Side-chain mutations in a nanobody modelled against BolA

The site considered here, on the DNA-binding transcriptional regulator BolA from Alphaproteobacteria, sets a strand with exposed backbone groups beside a helix bearing leucine, aspartate and histidine. A binder must replace the water around these polar groups while fitting the nonpolar surface among them. All structures and binding outcomes below are computed predictions, with nothing measured.

Target sequence: MKRLDKIHSILSQALKPISIKITDDSDLHVGHAEASGAGETHFRLEIISEEFTNKTRVDRERLIHSLLADEFAAGLHSISIKASSPNDN

Starting nanobody: QVQLVESGGGVVQTGDSLMLSCTVSGHISGNYELGWFRQTPRKQREFVAAINVRSDSTIYGNSVKGRFTVSRDNAKNMVYLRMNSLKPEDTAVYFCAVILIESTSTTRTVRPAYWGQGTQVTVSS

Here is the predicted structure of the unmutated complex.
């Protein structure tokens, strides 16, 4: 199972997003993606979920990092996060 | 042209069960999910449940997990939502949706794209 699919499954189950876009940016990091040997190390996430209502940006990112803890242990190096609630101003 | 038509809504009492149906017509290419959302006047649409048309994998919102079941009948182009142990908090307009899954080797995008007109479910205390 690709890490893209794992991230999608984990976040969809936990956060039930209205929309989600996950991008594997590992190829854009030519020269340091090869340190892991397999790619799948650098991701970009855009996610809209009601679960982010009344949470700060920091709390939203902390929640996502905690949900992905196993993926970080398994080789996920970084994830760039844009997390919104439906009602964000 | 994709059309979704919900049915089965109504007024029920707390603890009752209800089954919603959605007929899906038109051509949808690629991988997708058929799903249910709900809306009250005070909130944006809340995700309820979805089923993937290729794998039959299901996903549920936290507030309905264990009480609601999504299923489909591919031969009839229908998706269903069985709602058990209904609560007043489940009162909403329920929408059937096509959730498009666009995948490349590096990108996964999942978003609702086609919606039905909705069916009202009202749960009395």
């Amino acid at each position: 199972m690709k890490r893209l699919d794992k991230i999608h499954s984990i976040l969809s189950q936990a956060l039930k997003p209205i929309s989600i876009k996950i991008t594997d940016d590992s190829d854009l990091h030519v020269g340091h993606a090869e340190a892991s040997g397999a790619g799948e190390t650098h991701f970009r996430l855009e996610i809209i979920s009601e679960e982010f209502t009344n949470k700060t940006r920091v709390d939203r990112e902390r929640l996502i990092h905690s949900l992905l803890a196993d993926e970080f242990a398994a080789g996920l190096h970084s994830i760039s996060i844009k997390a919104s609630s439906p009602n964000d101003n | 042209q994709v059309q979704l038509v919900e049915s089965g809504g109504g007024v029920v009492q707390t603890g009752d069960s209800l089954m919603l149906s959605c007929t899906v017509s038109g051509h949808i290419s690629g991988n997708y999910e058929l799903g249910w959302f709900r809306q009250t006047p005070r909130k944006q649409r809340e995700f309820v449940a979805a089923i993937n048309v290729r794998s039959d994998s299901t996903i549920y919102g936290n507030s309905v997990k264990g009480r609601f079941t999504v299923s489909r009948d591919n031969a009839k182009n229908m998706v269903y939502l069985r709602m058990n142990s209904l609560k007043p908090e489940d009162t909403a307009v329920y929408f059937c949706a096509v959730i498009l899954i666009e995948s490349t080797s590096t990108t996964r995008t999942v978003r609702p794209a086609y919606w039905g007109q909705g069916t009202q479910v009202t749960v009395s205390s």

Numbering is sequential along each chain and follows no antibody scheme. Initially, the binder's CDR3 loop runs along the target strand, with Thr106, Arg108 and Val110 pairing backbone to backbone with target Asp24, Ile22 and Ile20, respectively. Each round mutates the working design, the best binder so far.

The first round combines p.Thr107Pro and p.Pro112Ile, and the predicted hold on the target is far looser than the starting design's. In CDR3, Thr107 originally rests against target Lys21, while Pro112 grazes target Ile18. The variant has no reliable pose. Moving a proline could disturb the loop's shape, but neither mutation is tested alone.

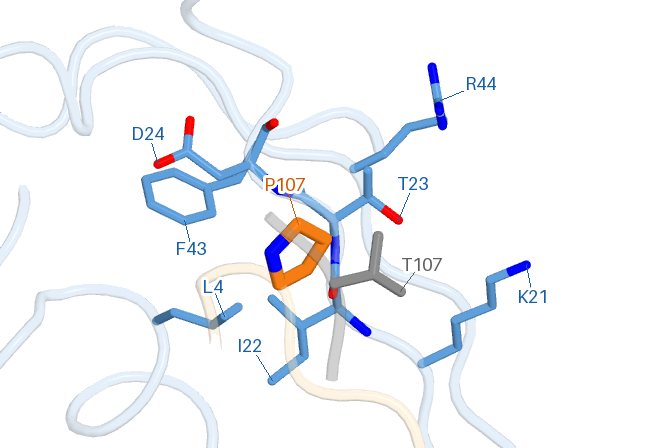
p.Thr107Pro overlaid on the earlier pose near target Lys21, Ile22 and Thr23, with the old side chain gray, the new one orange and target residues blue. Throughout, dashed lines are the polar contacts of just the one model drawn; a bond that most other predictions lack is treated as absent in the text.

With p.Ser105Phe, the modelled bond is about as strong as before, and the working design is unchanged. Both residues hydrogen-bond to target Lys2 through their backbone, which may explain why the side chain matters little.

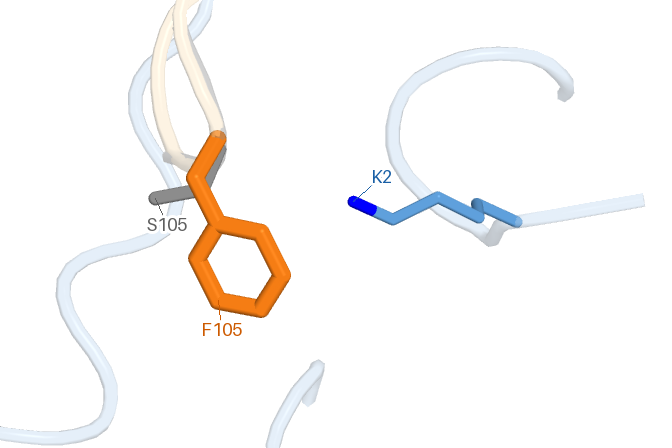
p.Ser105Phe beside target Lys2.

Given p.Thr106Tyr, the binder is expected to bind more loosely, and the mutation is dropped. Thr106 pairs with the backbone of target Asp24, whereas the tyrosine variant cannot be placed with confidence. The large ring may fit poorly here, though no contacts are available to show it.

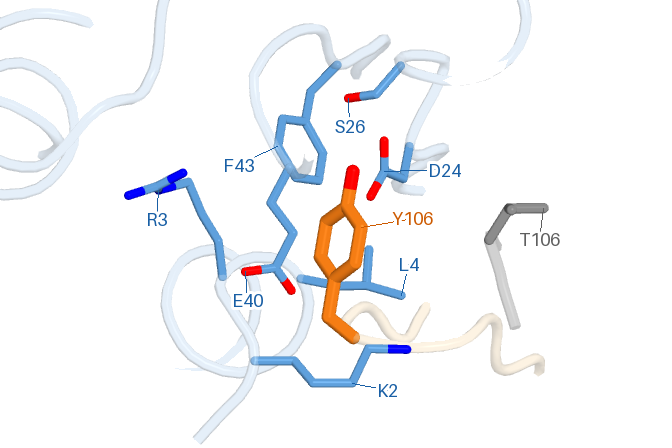
p.Thr106Tyr overlaid on the earlier pose near target Lys2, Leu4 and Asp24.

The next round pairs p.Ser103Arg with p.Val110Leu, and the predicted hold is firmer. Ser103 has no stable partner, but the longer, positively charged arginine forms a salt bridge with target Asp5. Leu110 keeps the backbone bond to target Ile20 while losing valine's packing against target His8 and Ile20. Binder Thr107 shifts from target Lys21 to Thr23. The salt bridge is a plausible but unisolated source of the gain. Both mutations enter the working design.

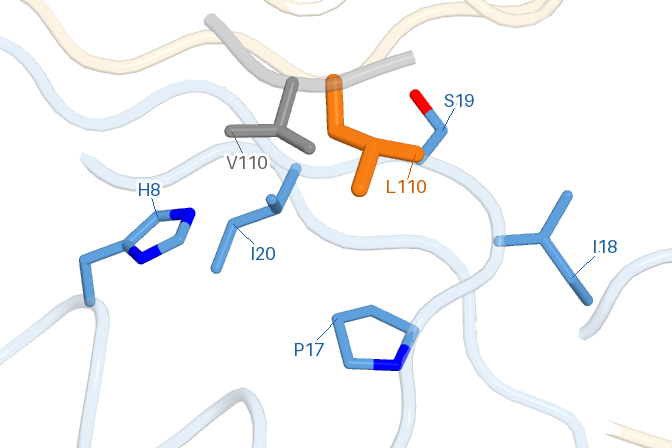
p.Val110Leu with target His8 and Ile20.

For p.Ser57Asn with p.Ser105Pro, the computed bond is about as strong as in the working design, which stays. Position 57, in CDR2, finds no lasting contact with either side chain. Pro105 preserves the backbone bond to target Lys2, presumably through its carbonyl oxygen.

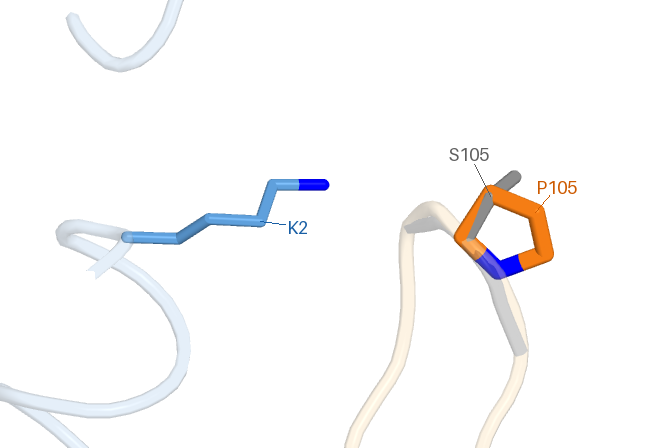
p.Ser105Pro beside target Lys2.

With p.Arg108Val in place, the binder is predicted to bind more loosely. Valine retains the packing on target Leu4 and His8 and the backbone bond to target Ile22, but loses the salt bridge to target Asp5. Binder Thr107 returns to target Lys21. A short side chain may cover too little of the helix, and arginine is kept.

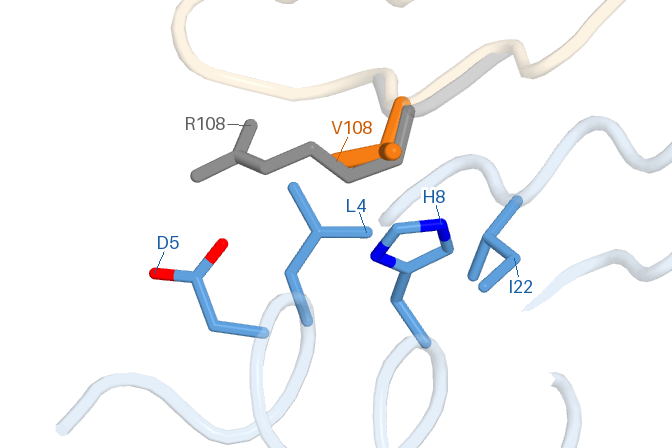
p.Arg108Val among target Leu4, Asp5, His8 and Ile22.

Combining p.Ser105Lys and p.Thr107Trp makes the expected hold far looser. Ser105 had bonded to target Lys2 and Thr107 had touched target Thr23, but no dependable pose remains. Charge repulsion near Lys2 or crowding by tryptophan could be responsible. Neither mutation is retained.

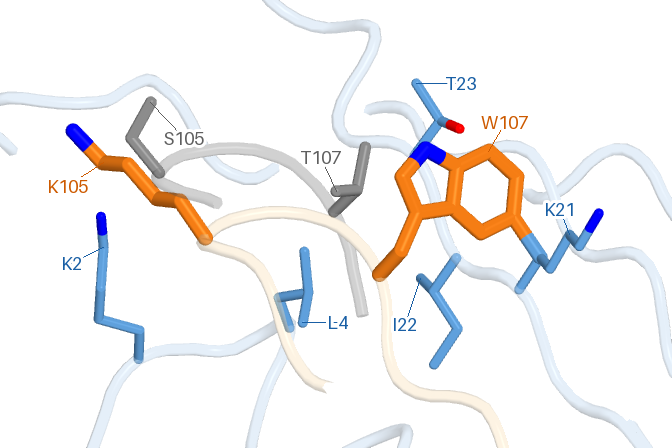
p.Ser105Lys and p.Thr107Trp near target Lys2, Lys21 and Thr23.

In the variant carrying p.Thr106His and p.Arg108Ile, the modelled bond is roughly as strong as in the working design. His106 keeps its backbone pairing and adds a hydrogen bond to target Asp27. Ile108 retains arginine's packing and backbone bond, without the salt bridge. Binder Ser105 and Thr109 release target Lys2 and Lys21, respectively. Gains and losses may cancel, and the pair is not adopted.

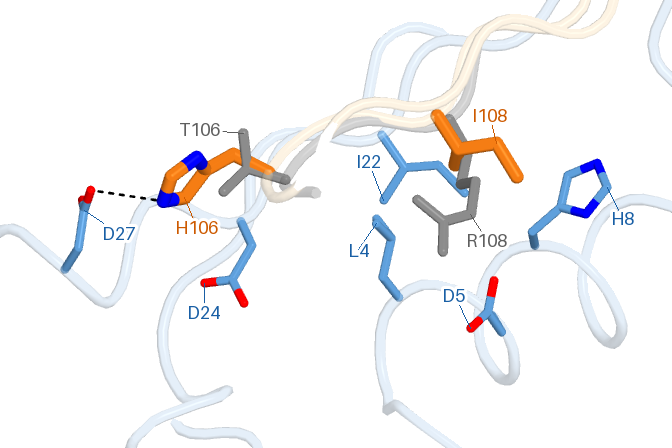
p.Thr106His and p.Arg108Ile with target Leu4, His8, Asp24 and Asp27.

Once p.Ser105Ile and p.Leu110Phe are introduced, predicted binding is far looser, and both are discarded. The original residues bond through their backbones to target Lys2 and Ile20, whereas the variant's placement is uncertain. Since position 105 tolerates other substitutions, crowding by Phe110 is the likelier explanation, though unproven.

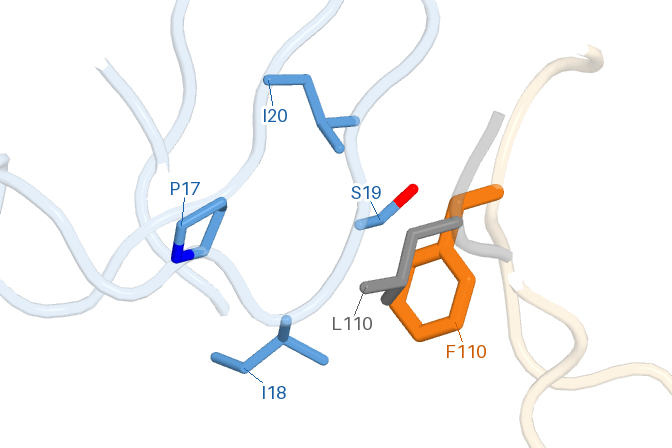
p.Leu110Phe overlaid on the earlier pose near target Ile18, Ser19 and Ile20.

With p.Ile99Arg and p.Leu110Thr, the computed hold is far firmer. Ile99, in CDR3, makes no consistent contact, but arginine donates hydrogen bonds to the backbone of target Pro17 and Ile18. Thr110 keeps the pairing with target Ile20 and adds a hydrogen bond to target His8, which leucine's side chain cannot offer. Binder Thr107 moves from target Thr23 to Lys21. Both mutations appear to satisfy exposed polar groups, though their shares cannot be separated. They are carried forward together.

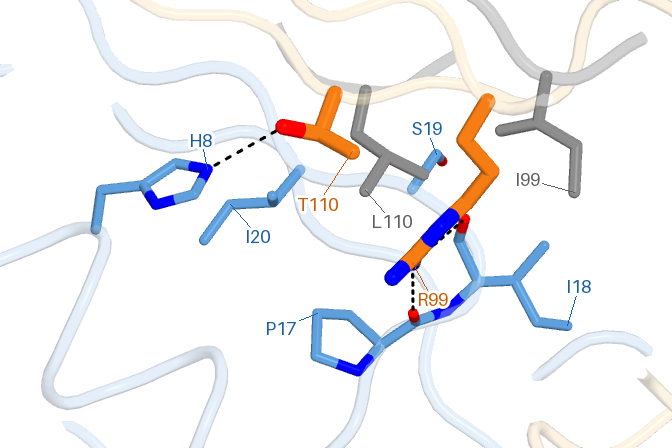
p.Ile99Arg and p.Leu110Thr with target His8, Pro17, Ile18 and Ile20.

For p.Thr107Gln with p.Thr110Ser, the predicted bond is weaker than in the working design, which stands. Gln107 still touches target Lys21 and gains a hydrogen bond to target Thr23, while Ser110 preserves threonine's hydrogen bonds. Farther away, binder Gln44 loses target Pro86, and binder Ile59 loses target Ser12. The local contacts do not explain the decline.

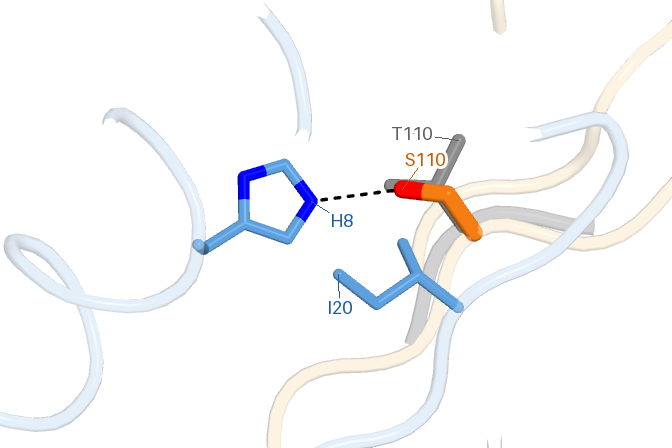
p.Thr110Ser with target His8 and Ile20.

Carrying p.Arg108Pro, the binder is expected to bind far more loosely, so the mutation is rejected. Arginine contacts the helix and pairs with target Ile22, but the proline variant yields no trustworthy pose. Proline lacks an amide hydrogen and probably interrupts the strand pairing.

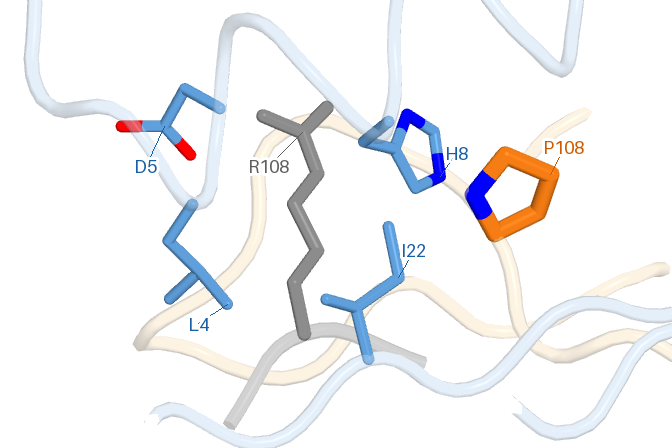
p.Arg108Pro overlaid on the earlier pose near target Leu4, Asp5, His8 and Ile22.

Together, p.Arg111Glu and p.Pro112Phe make the modelled hold far looser and are set aside. In the working design, Arg111 brushes target Ser19, and Pro112 lies against target Ile18 and Ser19. The variant has no well-defined pose, which could reflect the charge reversal or the exchange of a rigid residue for a bulky one.

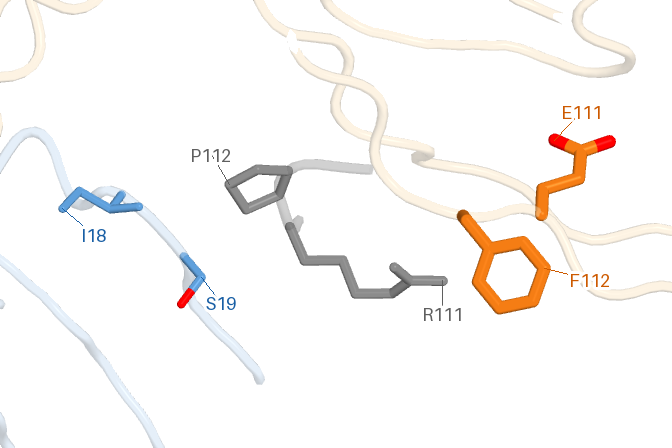
p.Arg111Glu and p.Pro112Phe overlaid on the earlier pose near target Ile18 and Ser19.

In the p.Arg108Tyr variant, the predicted bond is stronger than in the working design. Tyrosine gives up the salt bridge but packs against target Leu4, Asp5 and His8, keeping the backbone bond to target Ile22. Binder Arg103, still bridged to target Asp5, now also touches target Leu4. Broad coverage of the helix thus seems more valuable than charge at position 108. Tyrosine is adopted.

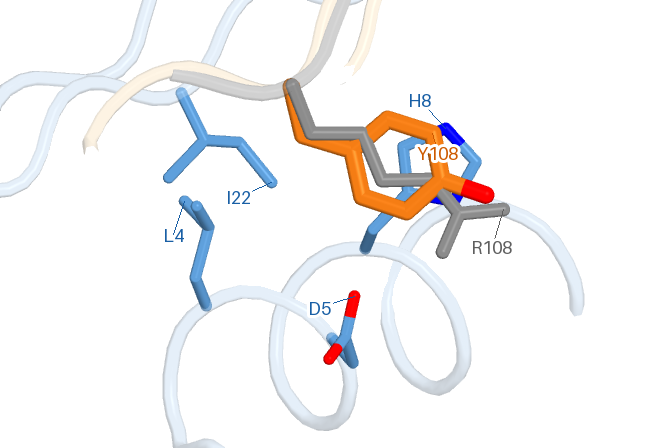
p.Arg108Tyr among target Leu4, Asp5, His8 and Ile22.

With p.Arg99His and p.Thr106Pro, the binder is computed to bind far more loosely, and neither is kept. The shorter His99 reaches the backbone of target Ile18 but no longer Pro17. Pro106 keeps the backbone bond to target Asp24 and packs against it, and binder Thr107 gains a hydrogen bond to target Thr23. However, binder Phe37, Tyr60 and Thr109 lose target Ile18, Lys16 and Lys21, respectively, suggesting a wider loosening that either mutation could cause.

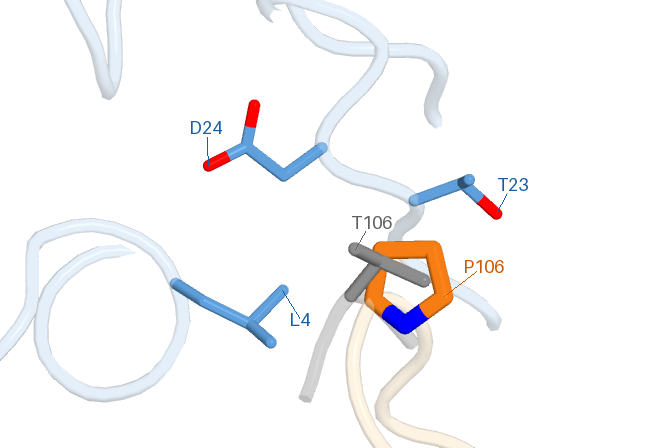
p.Thr106Pro near target Leu4, Thr23 and Asp24.

For p.Thr107Val with p.Pro112Asn, the predicted hold is far looser, and the working design remains. Val107 packs on target Lys21 and Thr23, where threonine only skims the strand. Asn112 trades proline's packing for hydrogen bonds to the backbone of target Ile18, but binder Phe37 and Arg99 both lose that residue. Although binder Gln44 gains target Glu50, the new contacts apparently fail to compensate.

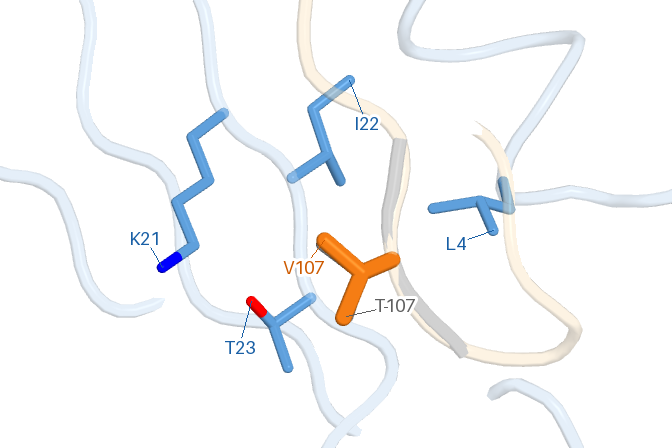
p.Thr107Val near target Leu4, Lys21, Ile22 and Thr23.

The best design overall carries p.Ile99Arg, p.Ser103Arg, p.Arg108Tyr and p.Val110Thr relative to the start. It has a confidently modelled interface and is predicted to bind far better.

Final nanobody: QVQLVESGGGVVQTGDSLMLSCTVSGHISGNYELGWFRQTPRKQREFVAAINVRSDSTIYGNSVKGRFTVSRDNAKNMVYLRMNSLKPEDTAVYFCAVRLIERTSTTYTTRPAYWGQGTQVTVSS

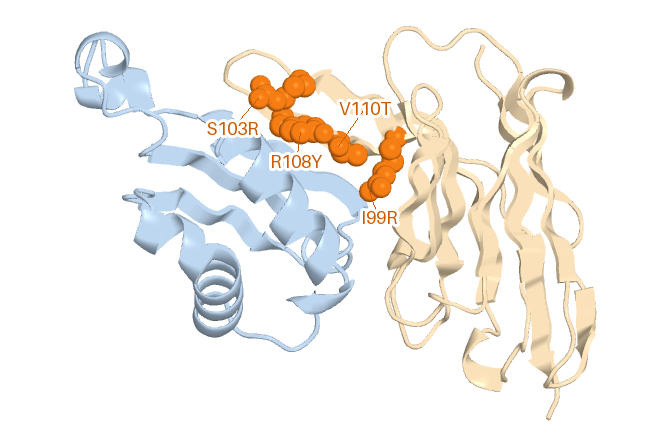
The final complex, with the target pale blue, the binder pale orange and side chains differing from the start as orange spheres.

Against this target, the predictions favor a CDR3 whose positions 106, 108 and 110 pair with the backbone of target Asp24, Ile22 and Ile20. The clearest preference is for a broad aromatic side chain at 108, covering target Leu4, Asp5 and His8. Supported only in combination are arginine at 99 for the backbone of target Pro17 and Ile18, arginine at 103 for target Asp5, and threonine at 110 for target His8. Around these, binder Phe37 and Pro112 pack on target Ile18, while binder Phe47, Ile59, Tyr60 and Asn62 meet target Lys16. Position 105 appears comparatively tolerant. The predictions disfavor valine or proline at 108 and tyrosine at 106. They also suggest caution with phenylalanine at 110 and with replacing Thr107 or Pro112, although those losses all come from paired mutations.